Mutating a nanobody against a DUF3572 domain-containing protein

The target is a DUF3572 domain-containing protein from Alphaproteobacteria, possibly a single domain of it. The site is mostly helical, with leucine, isoleucine and alanine side chains lying among charged residues.

Target sequence: MDREKAEITALRALAYLAGNEKNLDRMMRETGIDPRDLATTGDSGEILAGILDFLLGHEDMLIDFCEHEKMDALTPARARRLLPGAPMEDY

Starting nanobody: EVQLVESGGGLVQPGRSLTLSCAASGFTGSPNLMGWYRQAPGKQRELVAAIVNTLTLYADSVKGRFTISRDNAKNSIYLQMNSLRPEDTALYYCAAYERSEVEYYWGQGTQVTVSS

All structures and binding effects here come from computation, not measurement. Residues are numbered sequentially along each chain, without an antibody numbering scheme. Every mutation is in the nanobody, and each design is built on and compared with the baseline, the best design so far.

1. What happens with N to Y at position 53 in CDR2 and E to T at position 101 in CDR3? The pair is predicted to be beneficial and becomes the baseline. N53 only grazes the target's A18 and G19, whereas Y53 rests against both and against A15. Such small helix residues plausibly leave room for a flat ring. Position 101 has no lasting contact before or after, although its contribution cannot be separated out.

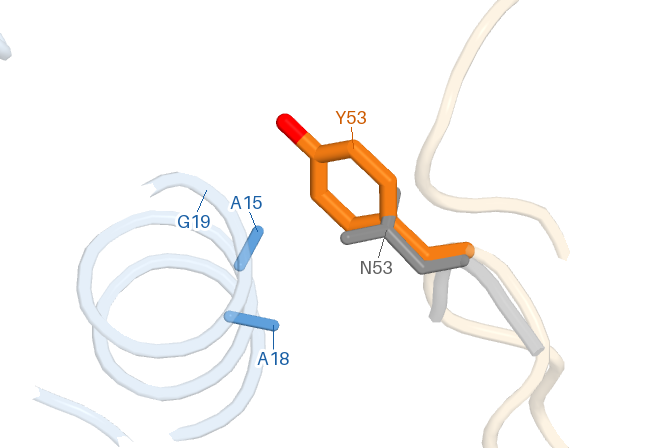
N to Y at position 53, with the old side chain gray, the new one orange and target residues A15, A18 and G19 blue. In every panel, a dashed line is a polar contact in that particular model; only those that persist from model to model count as bonds in the text.

2. What does Y to L at position 97 in CDR3 do? It is predicted to be strongly deleterious and is dropped. Y97 lies against the target's R12 and E69 and hydrogen bonds to both, which a leucine side chain cannot do. The mutant cannot be placed reliably on the target, so blaming those bonds is an inference.

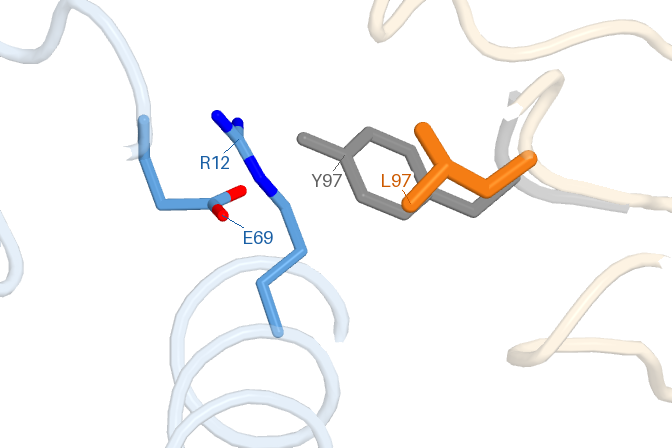
Y to L at position 97, overlaid on the earlier pose, with target R12 and E69.

3. What if Y to L at position 97 comes with S to V at position 100 and V to K at position 102? The modelled interface deteriorates sharply, and the baseline stays. None of these CDR3 residues holds a steady contact, so Y97's bonds and V102's contact with target K70 are gone. Hydrogen bonds to target T41, D43 and S44 also vanish. L97 is the likeliest cause, given its effect alone.

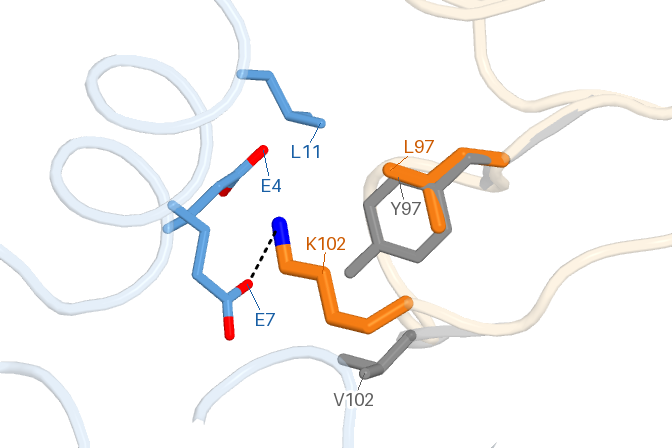
V to K at position 102 and Y to L at position 97, with the old binder overlaid on the new pose near target E4, E7 and L11.

4. How does Y to K at position 58 in CDR2 fare? It is predicted to be neutral and is not kept. Lysine gives up the tyrosine's packing against target L38 but retains the backbone hydrogen bond with target S44, suggesting that the main chain matters more here than the ring.

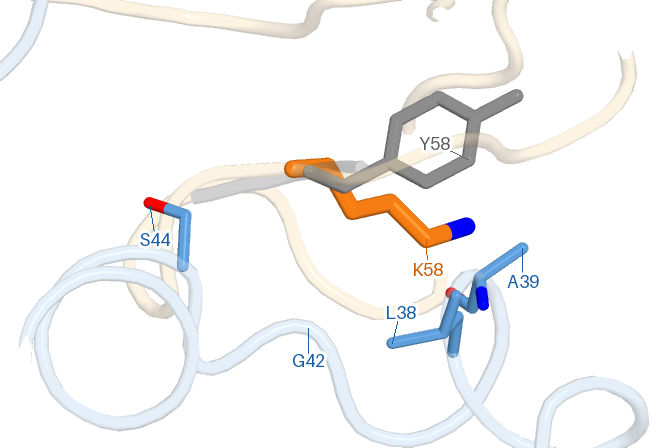
Y to K at position 58, with target L38, A39, G42 and S44.

5. What follows from L to A at position 55 in CDR2? The mutation is predicted to diminish binding greatly, so leucine stays. L55 spans the target's L14, P35 and R36, while alanine reaches only P35. Nearby contacts rearrange, with the binder's L33 leaving target R12 and its A50 leaving target L11. New contacts from binder positions 56 and 57 apparently cannot replace the missing hydrophobic bulk.

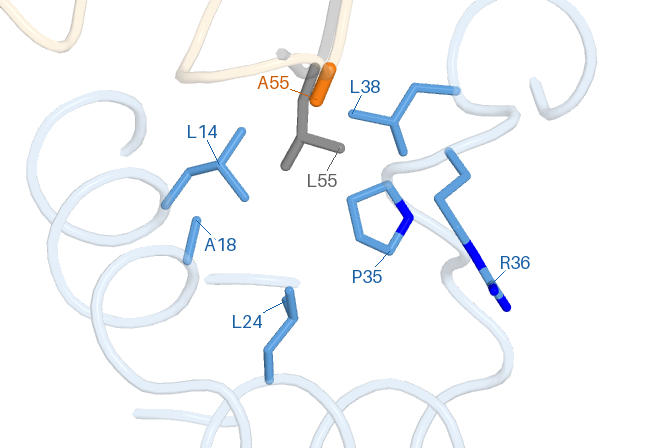
L to A at position 55, with target residues including L14, P35 and R36.

6. What about T to L at position 56, A to R at position 59 and Y to Q at position 97? Together they are predicted to stabilize the complex, and all enter the baseline. CDR2 positions 56 and 59 only brush the target before and after. Q97 loses the tyrosine's contacts with target R12, but its amide keeps a hydrogen bond to target E69, which may be why it is tolerated where leucine is not. The binder's Y37 also gains contact with target I8. No single mutation can take the credit.

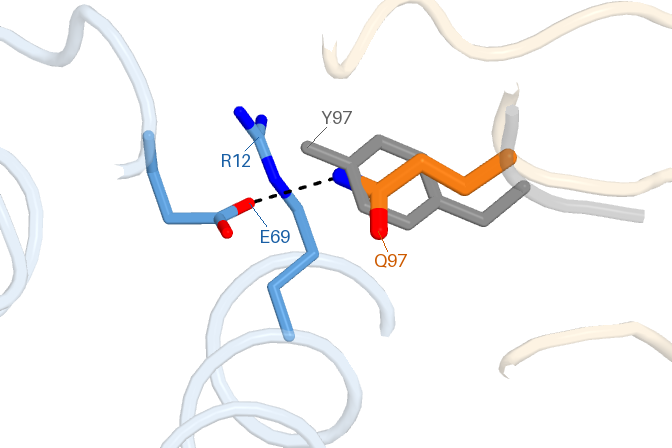
Y to Q at position 97, with target R12 and E69.

7. What comes of L to I at position 55 with Y to L at position 104 in CDR3? The modelled interface is about as good as before, and neither is adopted. I55 still meets the target's L14, P35 and R36, and L104 still meets its I8. Both positions seem to accept another sizeable hydrophobic side chain.

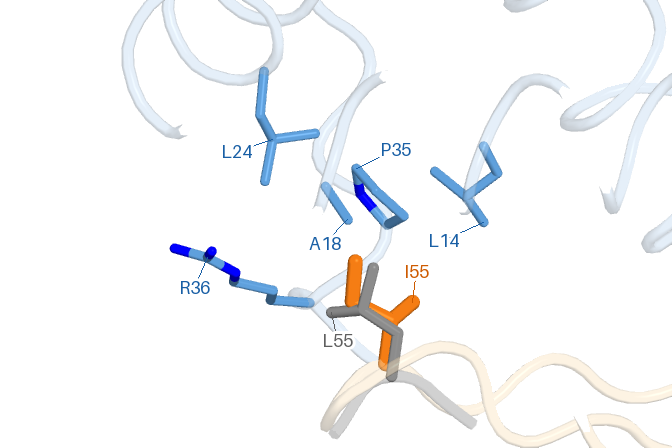
L to I at position 55, with target residues including L14, P35 and R36.

8. How does the complex respond to A to P at position 50 and Y to T at position 53? This CDR2 pair is predicted to destabilize it severely and is discarded. P50 keeps alanine's contact with target L11, but T53 merely skims target A18, where tyrosine covers A15, A18 and G19. Backbone hydrogen bonds to target E7 and S44 also disappear. The lost ring, strain from proline, or both could be responsible.

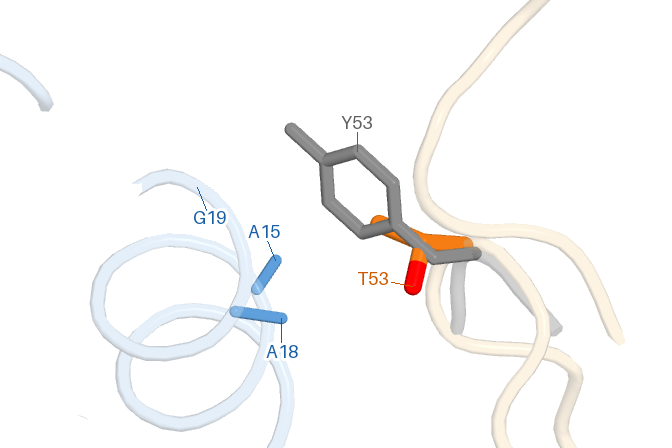
Y to T at position 53, with target A15, A18 and G19.

9. What is the effect of T to Y at position 101 and V to W at position 102? They are predicted to diminish binding and are left behind. Y101 finds no steady partner, while W102 adds target H68 to valine's contacts with target E69 and K70. These contacts do not explain the decline.

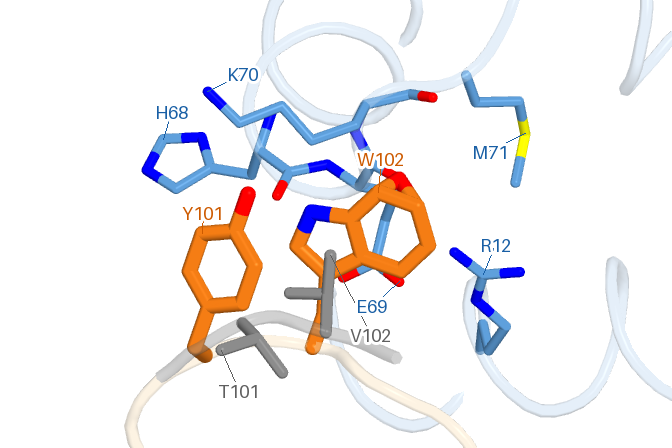
V to W at position 102 and T to Y at position 101, near target H68, E69 and K70.

10. And V to H at position 102? This is predicted to be neutral, leaving the baseline unchanged. Histidine trades contact with target K70 for H68 and hydrogen bonds to target E69, while the binder's L33 picks up target A15. The gains and the loss may roughly cancel.

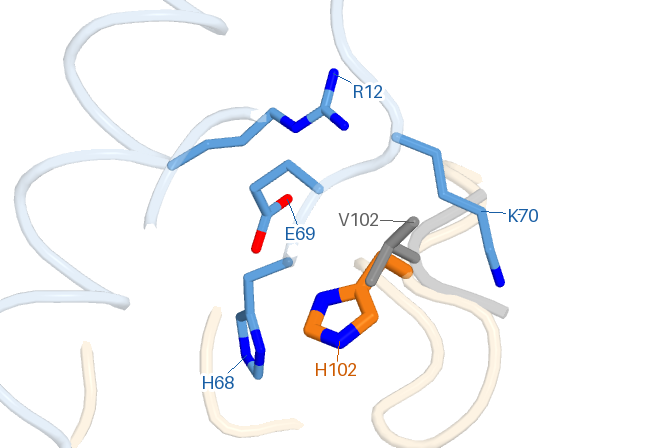
V to H at position 102, with target R12, H68, E69 and K70.

11. What results from V to I at position 52 in CDR2, L to T at position 56 and Y to E at position 104? The combination is predicted to be highly deleterious and is dropped. I52 retains the target's L14 and A15, and position 56 remains peripheral. E104 still touches target I8, but places a charge against a hydrophobic side chain, a plausible penalty. The binder's L47, Y53 and L57 also lose contact with target E7, A15 and L14, respectively.

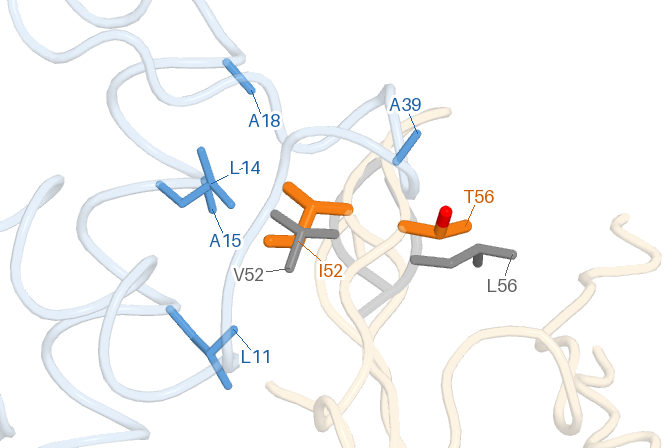
V to I at position 52 and L to T at position 56, near target L14, A15 and A39.

12. Does L to M at position 56 change anything? It is predicted to leave binding much the same, so leucine remains. Leucine grazes target A39, and methionine adds only glancing contact with target P35 and L38, as befits a side chain at the edge of the interface.

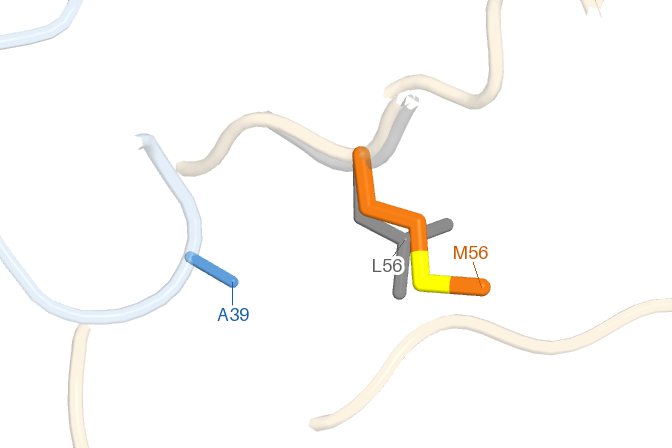
L to M at position 56, with target A39.

13. How do Y to F at position 53 and L to V at position 56 compare with the baseline? They are predicted to be neutral and are not carried forward. F53 covers the target's A15, A18 and G19 as tyrosine does, suggesting that the hydroxyl is dispensable. V56 has only faint contact with target L38 and A39.

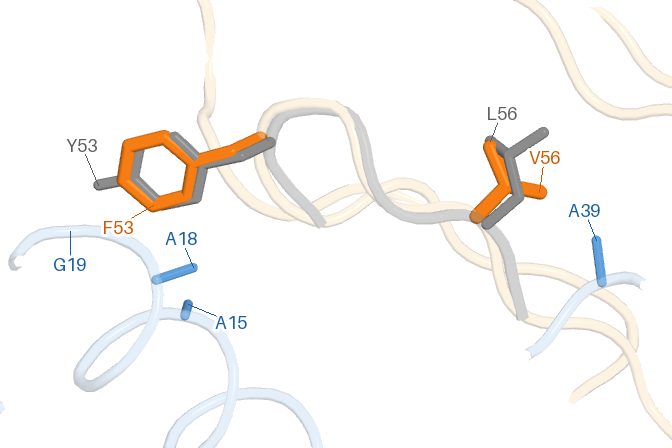
Y to F at position 53 and L to V at position 56, with target A15, A18, G19 and A39.

14. What does L to F at position 33 in CDR1 bring? The modelled interface deteriorates greatly, and leucine is retained. L33 sits against the target's L11 and R12. A larger, rigid ring may not fit there, but the mutant yields no trustworthy pose in which to check this.

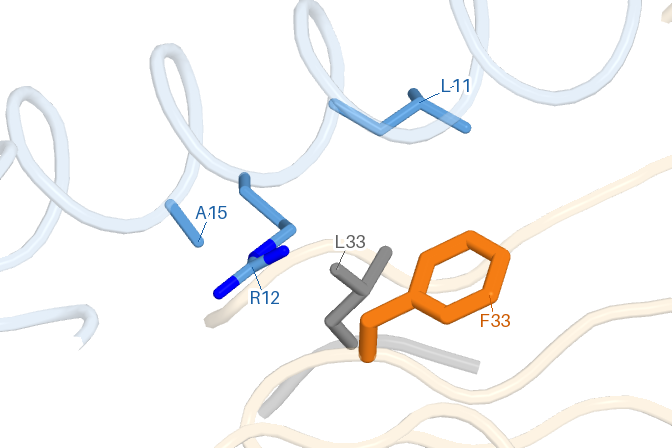
L to F at position 33, with target L11, R12 and A15.

15. What happens with Y to N at position 53 and Y to W at position 58? The pair is predicted to destabilize the complex and is set aside. N53 touches target A18 and hydrogen bonds to its backbone, but leaves target A15 and G19. W58 meets target A39, while the backbone bond to target S44 is lost. The result fits a preference for a ring at 53, though tryptophan may share the blame.

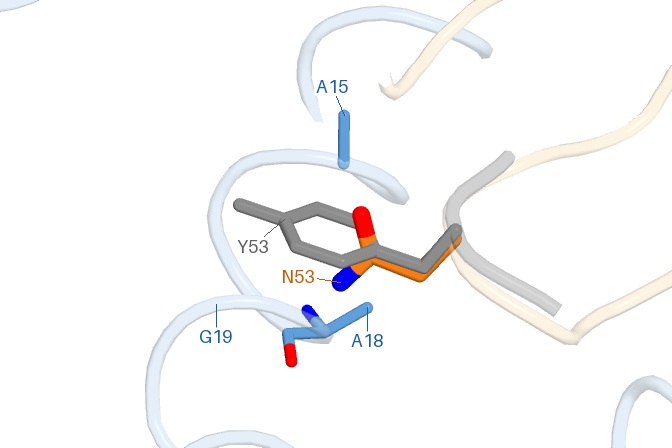
Y to N at position 53, with target A15, A18 and G19.

16. How does V to I at position 52 fare alone? It is predicted to be neutral, and valine stays. The extra carbon adds target L11 to the contacts with L14 and A15. As in design 11, the binder's L47 and L57 lose target E7 and L14, so neither those losses nor I52 alone seems to explain that design's decline. Suspicion shifts toward E104.

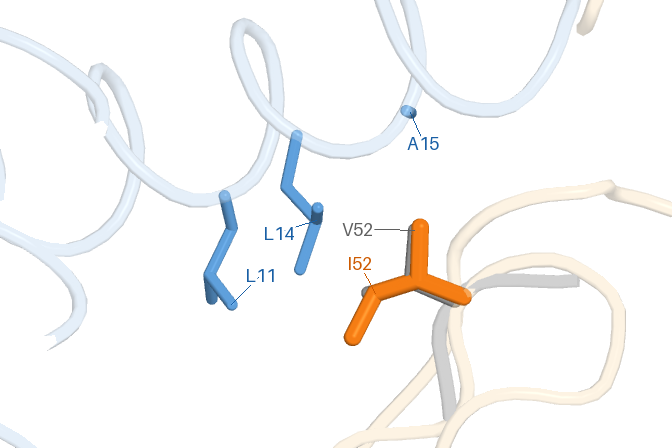
V to I at position 52, with target L11, L14 and A15.

17. What does V to K at position 102 do alone? It is predicted to boost binding and joins the baseline. Valine touches the target's E69 and K70, whereas lysine lies along H68 and E69 and forms a salt bridge with E69, a likely source of the gain. The binder's Y58 also gains a hydrogen bond with target L38, as do its D60 and K63 with target S44. In design 3, L97 probably masked any benefit.

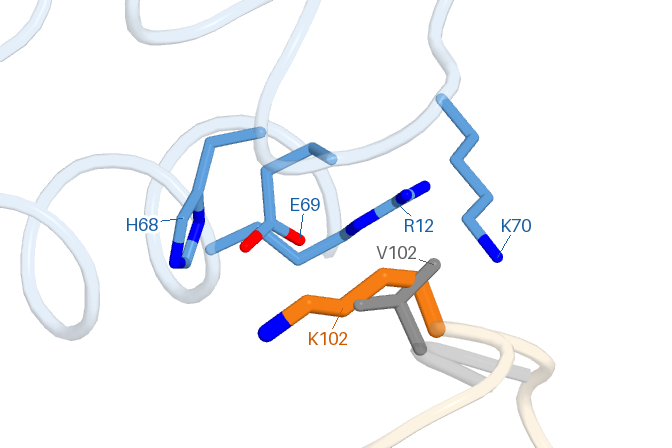
V to K at position 102, with target R12, H68, E69 and K70.

18. What about L to I at position 57 in CDR2, Y to H at position 58 and T to D at position 101? They are predicted to diminish binding sharply and are rejected. L57 contacts the target's L38 and L48, while I57 meets L14 and S44 instead. Position 58 loses its backbone bonds to target L38 and S44, and neighbouring bonds to target A39 and S44 go too. D101, like threonine, only brushes target K70. Altered branching at 57 may displace this stretch, but the mutations are not tested separately.

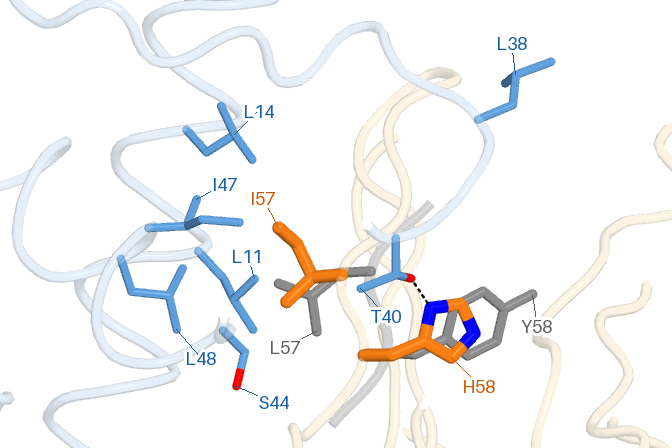
L to I at position 57 and Y to H at position 58, near target L14, L38, S44 and L48.

The best design overall is design 17, which is predicted to bind far better than the start. It carries Y53, L56, R59, Q97, T101 and K102.

Final nanobody: EVQLVESGGGLVQPGRSLTLSCAASGFTGSPNLMGWYRQAPGKQRELVAAIVYTLLLYRDSVKGRFTISRDNAKNSIYLQMNSLRPEDTALYYCAAQERSTKEYYWGQGTQVTVSS

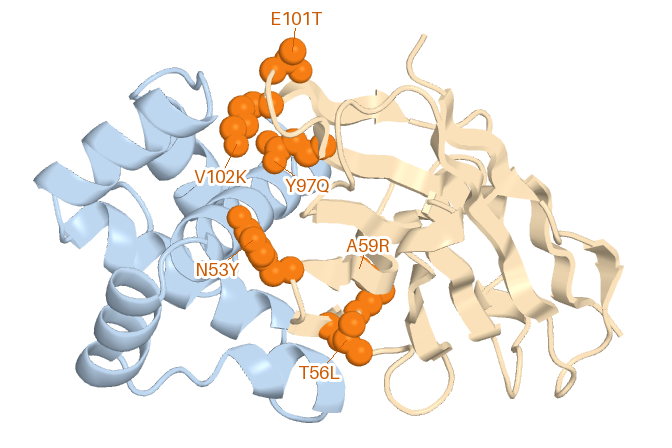
The final complex, with the target pale blue, the binder pale orange and side chains that differ from the start as orange spheres.

The predictions favor hydrophobic cover for the target helix bearing I8, L11, L14 and A15, supplied by the binder's L33, Y37, L47, A50, V52, Y104 and W106. They also favor an aromatic ring at binder position 53, leucine or isoleucine at 55, and probably leucine at 57. Binder positions 56 and 58 contribute backbone hydrogen bonds and tolerate some side-chain variety.

Around this core, the predictions favor polar partners for the target's glutamates: a hydrogen-bonding side chain at 97 and lysine at 102 for E69, with the unvaried framework R45 pairing with target E4. They argue against leucine at 97, alanine at 55 and phenylalanine at 33. Less certainly, since these appear only in combinations, they disfavor proline at 50, small polar residues at 53, paired aromatics at 101 and 102, and glutamate at 104.